Side-chain swaps in a nanobody modelled against a SUKH-3 domain protein

The target was a SUKH-3 domain-containing protein from Actinomycetes.

Target sequence: MSEERERRWSAETDRVLRQVGWYPGRSVSTAEWENTLREHGGFEIHEAARRFLAEFGGLESTERGPGQTMARMGFTLDPTVAEWEEEIFDVLSEEAGTNLYPIGEADRRNLYLGIAPNGEVYVGMDSVTQLAETADEALEKLVEGIR

Starting nanobody, the binder (numbered sequentially, not by an antibody scheme): EVQLQASGGGLVQAGGSLRLSCAASGRTFSIVPMAWFRQAPGKEREFVTAINWKRGSTSYTDSVKGRFTISRDNAKNTVYLEMNSLKPEDTAVYYCATKGLFSPPRPGFEERFDYWGQGTQVTVSS

Backbone model:
């Protein structure tokens, strides 16, 4: 008997991620995103970003309504929202003290999402805030409206 | 609060050359990307080329690669578009565009540009 489906995130996060197209073992090509961001911004992907985008890239949630501690915000896990935005990411990375790679946007396109080489996830535009220590925690916070 | 002035358009025969200029004024940032778009009569506006100020990287739409060159003069806050080997298909109004440093993310590339010049007409006769 297996318990692994209950350990990654809540049942609600699992429901939403599956609803938007995620499934266990999902792996999509990241090559076109990597090329676009290299050519249009000089971004160089690190392994944590590649792993994240292979599993979650391309997913979009427009869920609305109350969350656990705040309203649920939509998000799009398409790193090319940062195409030609390396100046913003240079500022965000400097403030965070780590090399952030774009993984999408949140809050109805008000905020960029970035991931550090250690897997920490940050959110920001003119300043940066650590959203979570891991990608799984970040997704749960985004899906369920958790500060 | 950035104003862009595009200039340098005109009438030229196929195979000829033109140089466009786009001067920025107002509250400009030294690390803002600059791009050229164009719109032919009856068609949607399309991306032509862009330059990233900090890294110097450039991008060109396929139809202009090898014929068009974008460059920037930091001291003048001006971007240039050198157009060579012009074809009748290059006939369009050419717009320069830039964005503010803290523009929010958007799914469309063109939508990320907040400030647009009024355009300059390029006409290439056959």
């Amino acid at each position: 008997m297996s318990e692994e489906r209950e350990r990654r995130w809540s049942a609600e996060t699992d429901r939403v991620l599956r609803q938007v197209g995620w499934y266990p073992g999902r792996s999509v090509s990241t090559a076109e995103w990597e090329n676009t961001l290299r050519e249009h911004g000089g971004f160089e992907i690190h392994e944590a970003a590649r792993r994240f985008l292979a599993e979650f890239g391309g997913l979009e949630s427009t869920e609305r309504g109350p969350g656990q501690t705040m309203a649920r915000m939509g998000f799009t896990l398409d790193p090319t929202v940062a195409e030609w935005e390396e100046e913003i990411f240079d500022v965000l990375s400097e403030e965070a003290g780590t090399n952030l790679y774009p993984i999408g946007e949140a809050d109805r396109r008000n905020l960029y999402l970035g991931i550090a080489p250690n897997g920490e996830v940050y959110v920001g535009m003119d300043s940066v805030t650590q959203l979570a220590e891991t990608a799984d925690e970040a997704l749960e916070k985004l899906v369920e409206g958790i500060r | 609060e950035v104003q862009l002035q595009a200039s340098g358009g005109g009438l030229v025969q196929a195979g000829g050359s033109l140089r466009l200029s786009c001067a920025a004024s107002g509250r400009t940032f030294s690390i803002v990307p600059m791009a050229w778009f164009r719109q032919a009569p009856g068609k949607e506006r399309e991306f032509v080329t862009a330059i990233n100020w900090k890294r110097g990287s450039t991008s060109y739409t396929d139809s202009v690669k090898g014929r068009f060159t974008i460059s920037r003069d930091n001291a003048k806050n001006t971007v240039y578009l050198e157009m060579n080997s012009l074809k009748p298909e290059d006939t369009a109004v050419y717009y320069c565009a830039t964005k503010g440093l803290f523009s929010p993310p958007r799914p469309g590339f063109e939508e990320r540009f907040d400030y647009w010049g009024q355009g300059t007409q390029v006409t290439v006769s056959s």

Nothing was measured in the laboratory; all structures and all effects were computed predictions.

Round 1. Following p.Leu101Ile and p.Pro105Gly, both in the binder's CDR3, the complex was predicted to be less stable. Leu101 had only grazed target Glu87 and Ile88, whereas Pro105 had nestled among target Val81, Glu105, Arg109, Asn110, Leu111 and Tyr112. The variant could not be placed reliably on the target. Glycine may have left the loop too flexible, although the two swaps could not be separated. The starting design remained the running best.

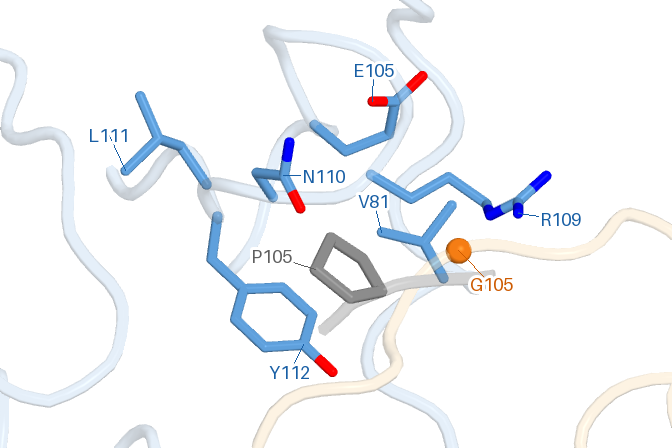
Binder p.Pro105Gly near target Val81, Glu105, Arg109, Asn110, Leu111 and Tyr112, with the old side chain gray, the new one orange and target residues blue. Throughout, dashed lines are the polar contacts of just the one model drawn; some don't hold up in repeat predictions, and the text doesn't count them.

Round 2. Predicted binding by the p.Ser57Arg variant surpassed that of the running best. In CDR2, the short serine had scarcely reached target Glu39, Trp84 and Glu86. Arginine hydrogen-bonded to the backbone of target Glu39 and His40, lay against His40, Gly41 and Trp84, and formed a salt bridge with Glu86. Binder Asn52, Lys54 and Arg55 also gained contacts with target Glu87. A long, positive side chain apparently suited this acidic site, where it could span two separate stretches of the target chain. The swap was carried forward.

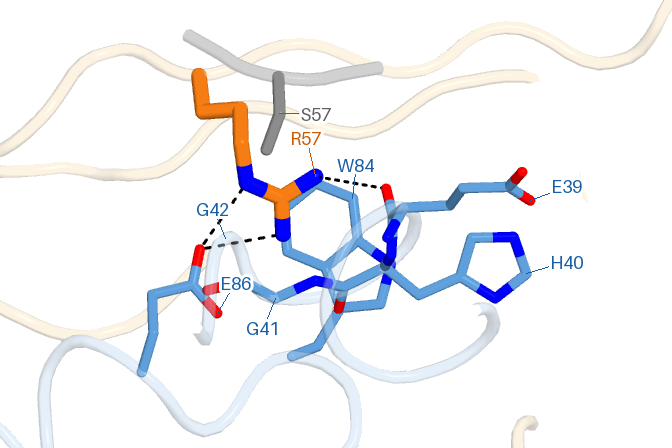
Binder p.Ser57Arg with target Glu39, His40, Gly41, Gly42, Trp84 and Glu86.

Round 3. Next to the running best, the p.Gly56Thr variant was predicted to bind the target far worse. Binder Gly56 had made only marginal contact with target Glu87, yet threonine left the variant without a dependable pose. Glycine permits backbone angles that a β-branched residue resists, so the swap may have distorted the CDR2 turn between Arg55 and Arg57. It was discarded.

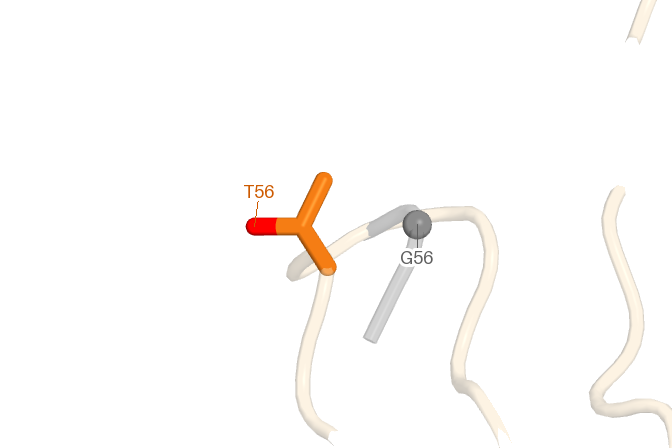
Binder p.Gly56Thr, with no target residue close enough to be drawn.

Round 4. Following p.Pro105Thr and p.Arg106Pro, the modelled complex was more stable. Binder Pro105 had rested against target Val81, Glu105, Arg109, Leu111 and Tyr112, but threonine only brushed Arg109, as did position 106 before and after its swap. Elsewhere, binder Arg55 gained packing against target Glu87, and binder Arg112 lost its packing against Val81. These contacts did not readily explain the gain. Shifting the proline may have reshaped CDR3 favorably, or removing a positive charge near target Arg109 may have helped. Both swaps entered the running best.

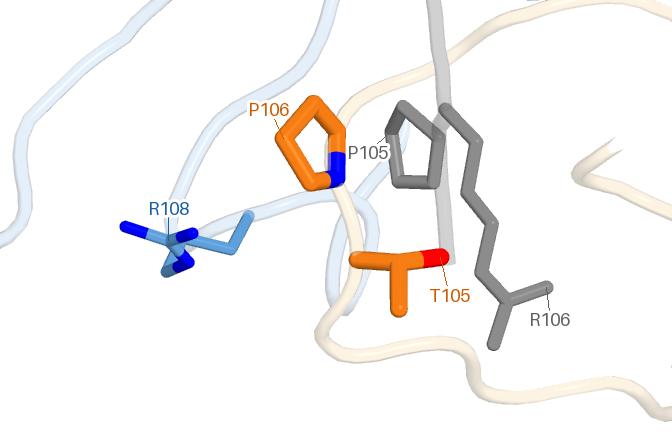
Binder p.Pro105Thr and p.Arg106Pro near target Arg108, with the old binder laid onto the new pose.

Round 5. Computed binding by the p.Asn52Ser variant trailed that of the running best by a wide margin. In CDR2, Asn52 had packed against target Trp84 and Glu87 while hydrogen-bonding to Glu86. With serine, no convincing binding arrangement emerged. Although also polar, serine was probably too short to reproduce the amide's combination of packing and hydrogen bonding. Asn52 was retained.

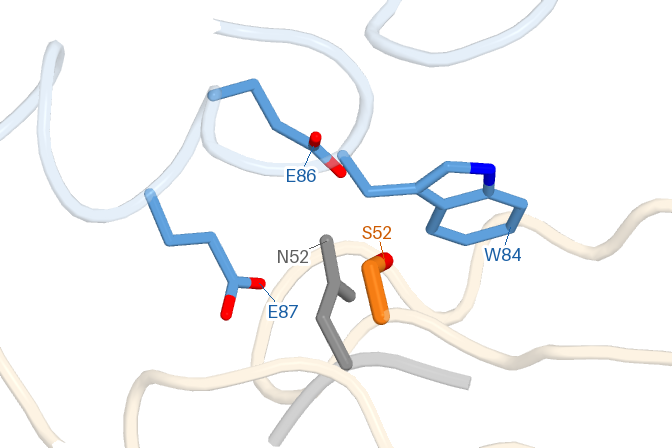
Binder p.Asn52Ser with target Trp84, Glu86 and Glu87.

Round 6. Next to the running best, the variant carrying p.Phe102Trp and p.Ser103Trp was expected to bind much worse. Binder Phe102 had lain against target Asn110 and Met125, whereas Trp102 held no consistent contact. Trp103, like the serine before it, merely skimmed target Arg108, Arg109 and Asn110, and now Met125 as well. Binder Ile31 lost its packing against target Glu87. New contacts from binder Thr105 to target Arg109 and from binder Arg112 to target Val81 did not compensate. Two adjacent indole rings may have been too bulky to settle against these target loops, and neither was kept.

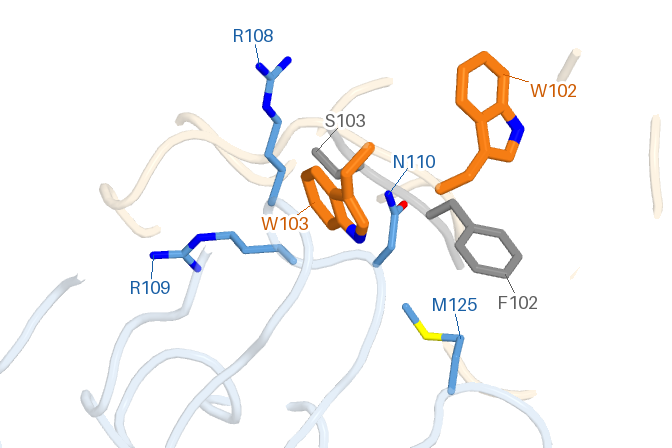
Binder p.Ser103Trp and p.Phe102Trp with target Arg108, Arg109, Asn110 and Met125.

Round 7. Following p.Ser30Lys and p.Arg57Thr, the complex was predicted to be far less stable. Ser30, in the binder's CDR1, had been only at the fringe of target Glu87, while Arg57 had linked target Glu39, His40 and Gly41 with Trp84 and Glu86. The variant's position on the target was uncertain. Threonine lacked both the reach and the charge of arginine, making it the likelier cause, though a contribution from Lys30 was not excluded. The running best was unchanged.

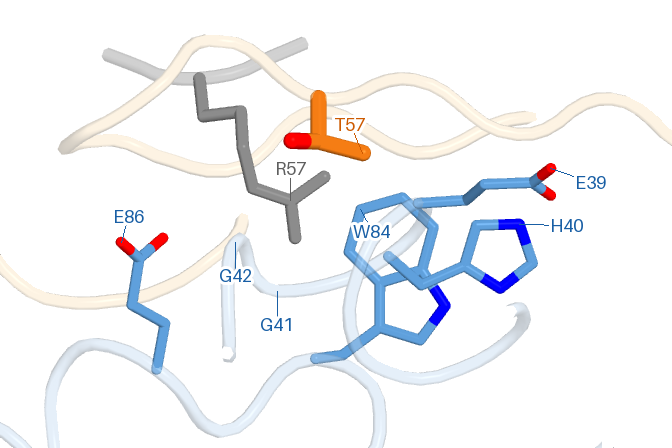
Binder p.Arg57Thr with target Glu39, His40, Gly41, Gly42, Trp84 and Glu86.

Round 8. Modelled binding by the variant with p.Arg57Ser and p.Pro107Arg fell far short of that of the running best. The first swap removed the side chain that had bridged to target Glu86 and the backbone of Glu39 and His40. The second put a positive charge where binder Pro107 had packed against target Arg109, inviting repulsion. No reliable pose was obtained. Because the starting design had docked with Ser57, that reversion alone might not account for the whole loss. Both swaps were dropped.

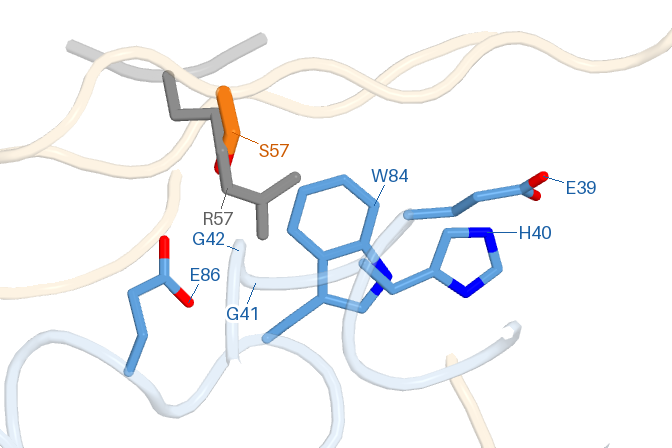
Binder p.Arg57Ser with target Glu39, His40, Gly41, Gly42, Trp84 and Glu86.

Round 9. Next to the running best, the p.Pro33Lys and p.Leu101Phe variant was predicted to bind far worse. Binder Pro33, in CDR1, had sat against target Trp84, and Leu101 against target Met125. The variant found no well-defined placement. Despite the acidic residues flanking Trp84, a long, charged lysine may have been a poor substitute for a compact ring beside the indole. The larger Phe101 could also have contributed, and neither swap was adopted.

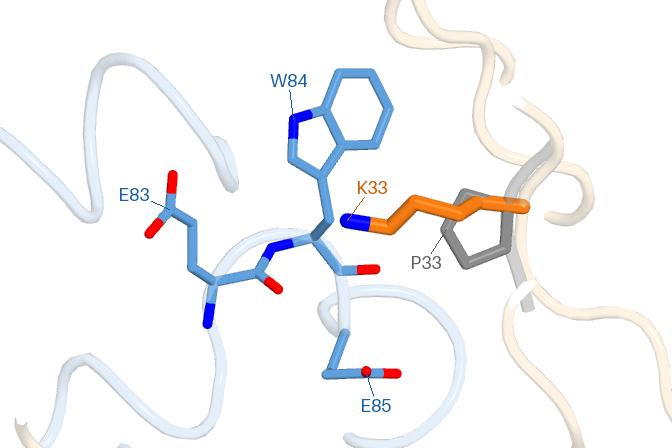
Binder p.Pro33Lys with target Glu83, Trp84 and Glu85, the variant being laid onto the earlier design's pose.

Round 10. Following p.Arg57Phe and p.Pro104Asp, the computed complex was much less stable. Phenylalanine offered a packing surface, but could not supply binder Arg57's hydrogen bonds to the target backbone or its salt bridge with Glu86. Binder Pro104 had made only glancing contact with target Arg108, although it may have stiffened CDR3. The new contacts could not be assigned with confidence, nor the loss to either swap alone. The running best stood.

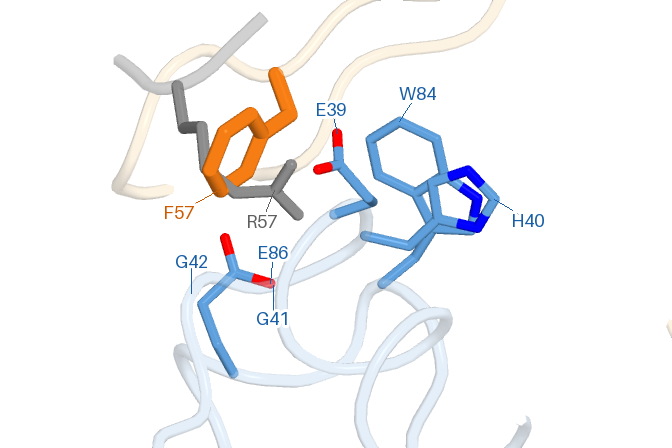
Binder p.Arg57Phe with target Glu39, His40, Gly41, Gly42, Trp84 and Glu86.

Round 11. Predicted binding by the variant with p.Lys99Tyr and p.Pro107Leu exceeded that of the running best. In CDR3, Lys99 had formed a salt bridge with target Glu85 but had also lain near the like charge of target Arg109. Tyrosine preserved the packing against Glu85 and hydrogen-bonded to it, plausibly relieving that repulsion. Leu107 made no lasting contact, whereas proline had touched target Arg109. Binder Arg112 gained packing against target Glu85 and a hydrogen bond to the backbone of Val81. The benefit could not be divided between the swaps, and both were carried forward.

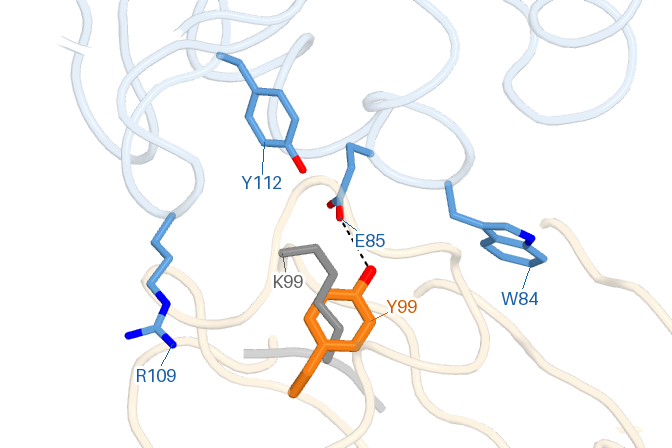
Binder p.Lys99Tyr with target Trp84, Glu85, Arg109 and Tyr112.

Round 12. Next to the running best, the p.Lys54Thr and p.Leu101Phe variant was expected to bind considerably worse. In CDR2, Thr54 kept lysine's backbone hydrogen bond and packing with target Glu87, but gave up a positive charge beside an acidic helix. Binder Leu101 had contacted both target Ile88 and Met125, whereas phenylalanine retained only Ile88. Weaker electrostatic attraction, a poorer fit of the flat ring, or both could have been responsible. The swaps were not kept.

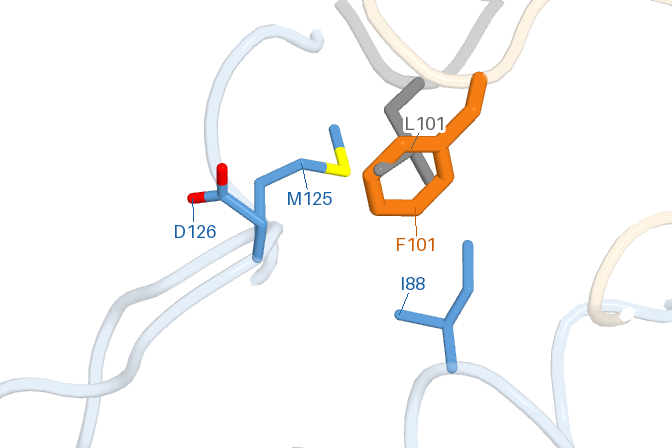
Binder p.Leu101Phe with target Ile88, Met125 and Asp126.

Round 13. Following p.Asn52Asp, the complex was predicted to be far less stable. Binder Asn52 had again been hydrogen-bonded to target Glu86 and in contact with Trp84 and Glu87, but the variant had no trustworthy pose. Aspartate is nearly the same size, yet it replaced a hydrogen-bond donor with a negative charge beside two glutamates. Together with round 5, this suggested that the site needed both the reach and the neutral amide of asparagine, which was retained.

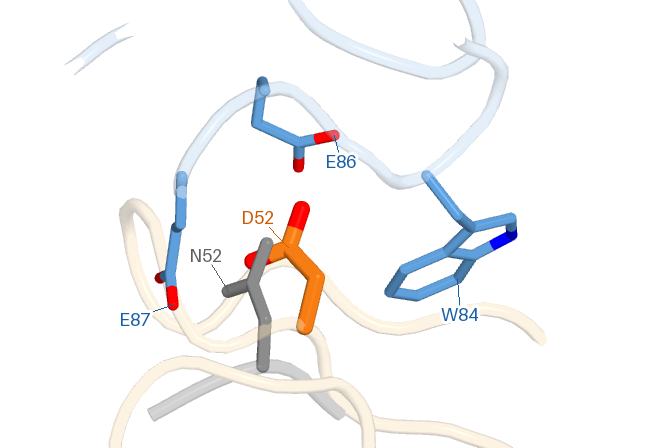
Binder p.Asn52Asp with target Trp84, Glu86 and Glu87, the variant being laid onto the earlier design's pose.

Round 14. Modelled binding by the p.Thr105Pro variant lagged far behind that of the running best. Binder Thr105 had only lightly met target Arg108 and Arg109. Proline packed against Arg109 but did not recover its broad contacts from the starting design, and binder Arg112 lost its packing against target Glu85. The reversion created consecutive prolines from 104 to 106, which may have forced CDR3 into a less suitable shape. Thr105 stayed.

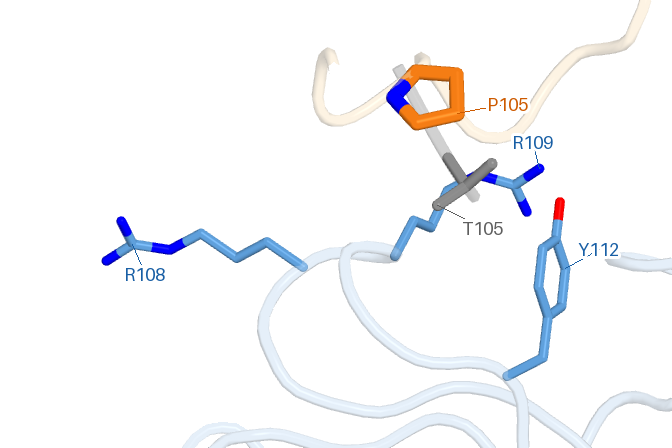
Binder p.Thr105Pro with target Arg108, Arg109 and Tyr112.

Round 15. Next to the running best, the p.Arg112Met variant was predicted to bind much worse. In CDR3, Arg112 had hydrogen-bonded to the backbone of target Val81 and Glu83, and had both packed against and formed a salt bridge with Glu85. Methionine only rested against target Arg109. Binder Ile31 also lost its packing against target Glu87, although binder Arg57 gained a hydrogen bond to the backbone of Glu83. Length without the charged guanidinium group thus seemed insufficient, and the swap was discarded.

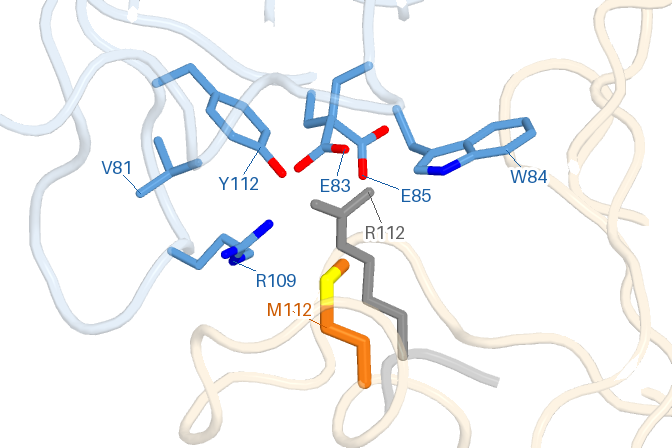
Binder p.Arg112Met with target Val81, Glu83, Trp84, Glu85, Arg109 and Tyr112.

Round 16. Following p.Ser30Ala and p.Ile51Met, the computed complex was less stable. Before and after the swaps, binder position 30 was only marginally in contact with target Glu87, and position 51 with Trp84. The one notable change was that binder Arg112 no longer packed against target Glu85. The local contacts did not explain the decline, which may have reflected a shift in loop support. Neither swap was retained.

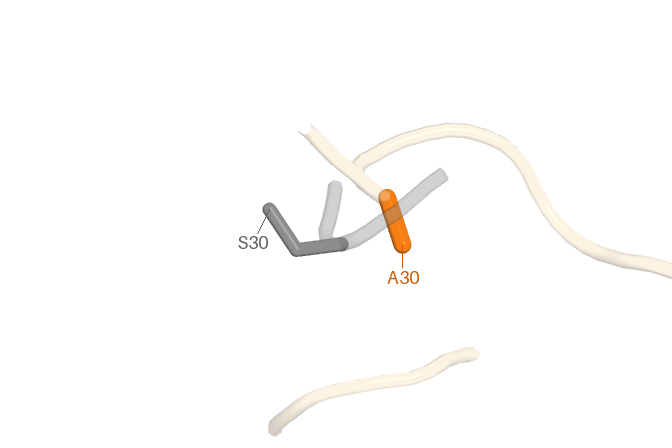
Binder p.Ser30Ala, with no target residue near enough to be drawn.

The best design overall was that of round 11, carrying p.Ser57Arg, p.Lys99Tyr, p.Pro105Thr, p.Arg106Pro and p.Pro107Leu. It was predicted to bind far better than the starting nanobody, with a confidently modelled interface.

Final sequence: EVQLQASGGGLVQAGGSLRLSCAASGRTFSIVPMAWFRQAPGKEREFVTAINWKRGRTSYTDSVKGRFTISRDNAKNTVYLEMNSLKPEDTAVYYCATYGLFSPTPLGFEERFDYWGQGTQVTVSS

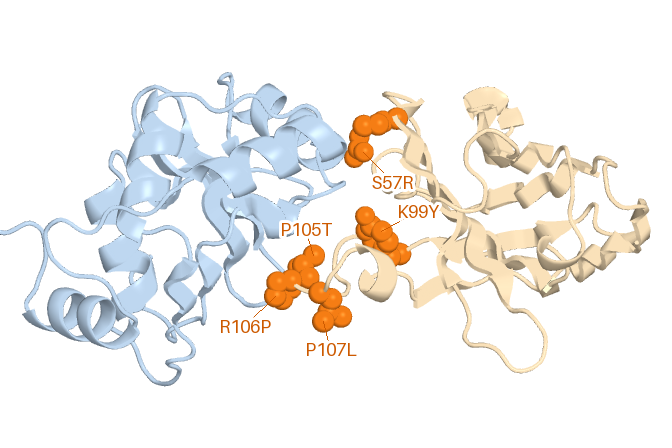
The whole final complex, with the target pale blue, the binder pale orange and side chains that differ from the start as orange spheres.

The predictions favored a binder that enclosed target Trp84 and met the surrounding acidic residues with positive charges and hydrogen-bond donors. Binder Pro33, Ala50, Asn52, Arg57, Ser59 and Phe109 packed around that tryptophan. The clearest preferences, each isolated by single swaps, were for asparagine at 52, facing target Glu86; glycine at 56, in the CDR2 turn; and arginine at 57 and 112, pairing with target Glu86 and Glu85, respectively, while also bonding to the target backbone. The backbone of binder Trp53, Lys54 and Arg55 held target Glu87, and Arg55 paired with Asp90. Neutral Tyr99 served where target Glu85 lay near Arg109. Binder Ile31, Leu101 and Phe102 supplied nonpolar contacts around target Ile88 and Met125, while at 105 threonine was favored over proline once Pro106 was present.

The predictions argued against shortening or acidifying position 52, branching position 56, removing either key arginine, or lining up prolines from 104 to 106. Less certainly, because the swaps came in pairs, they also disfavored larger aromatic residues at 101 to 103, lysine at 33, and positive charge close to target Arg109.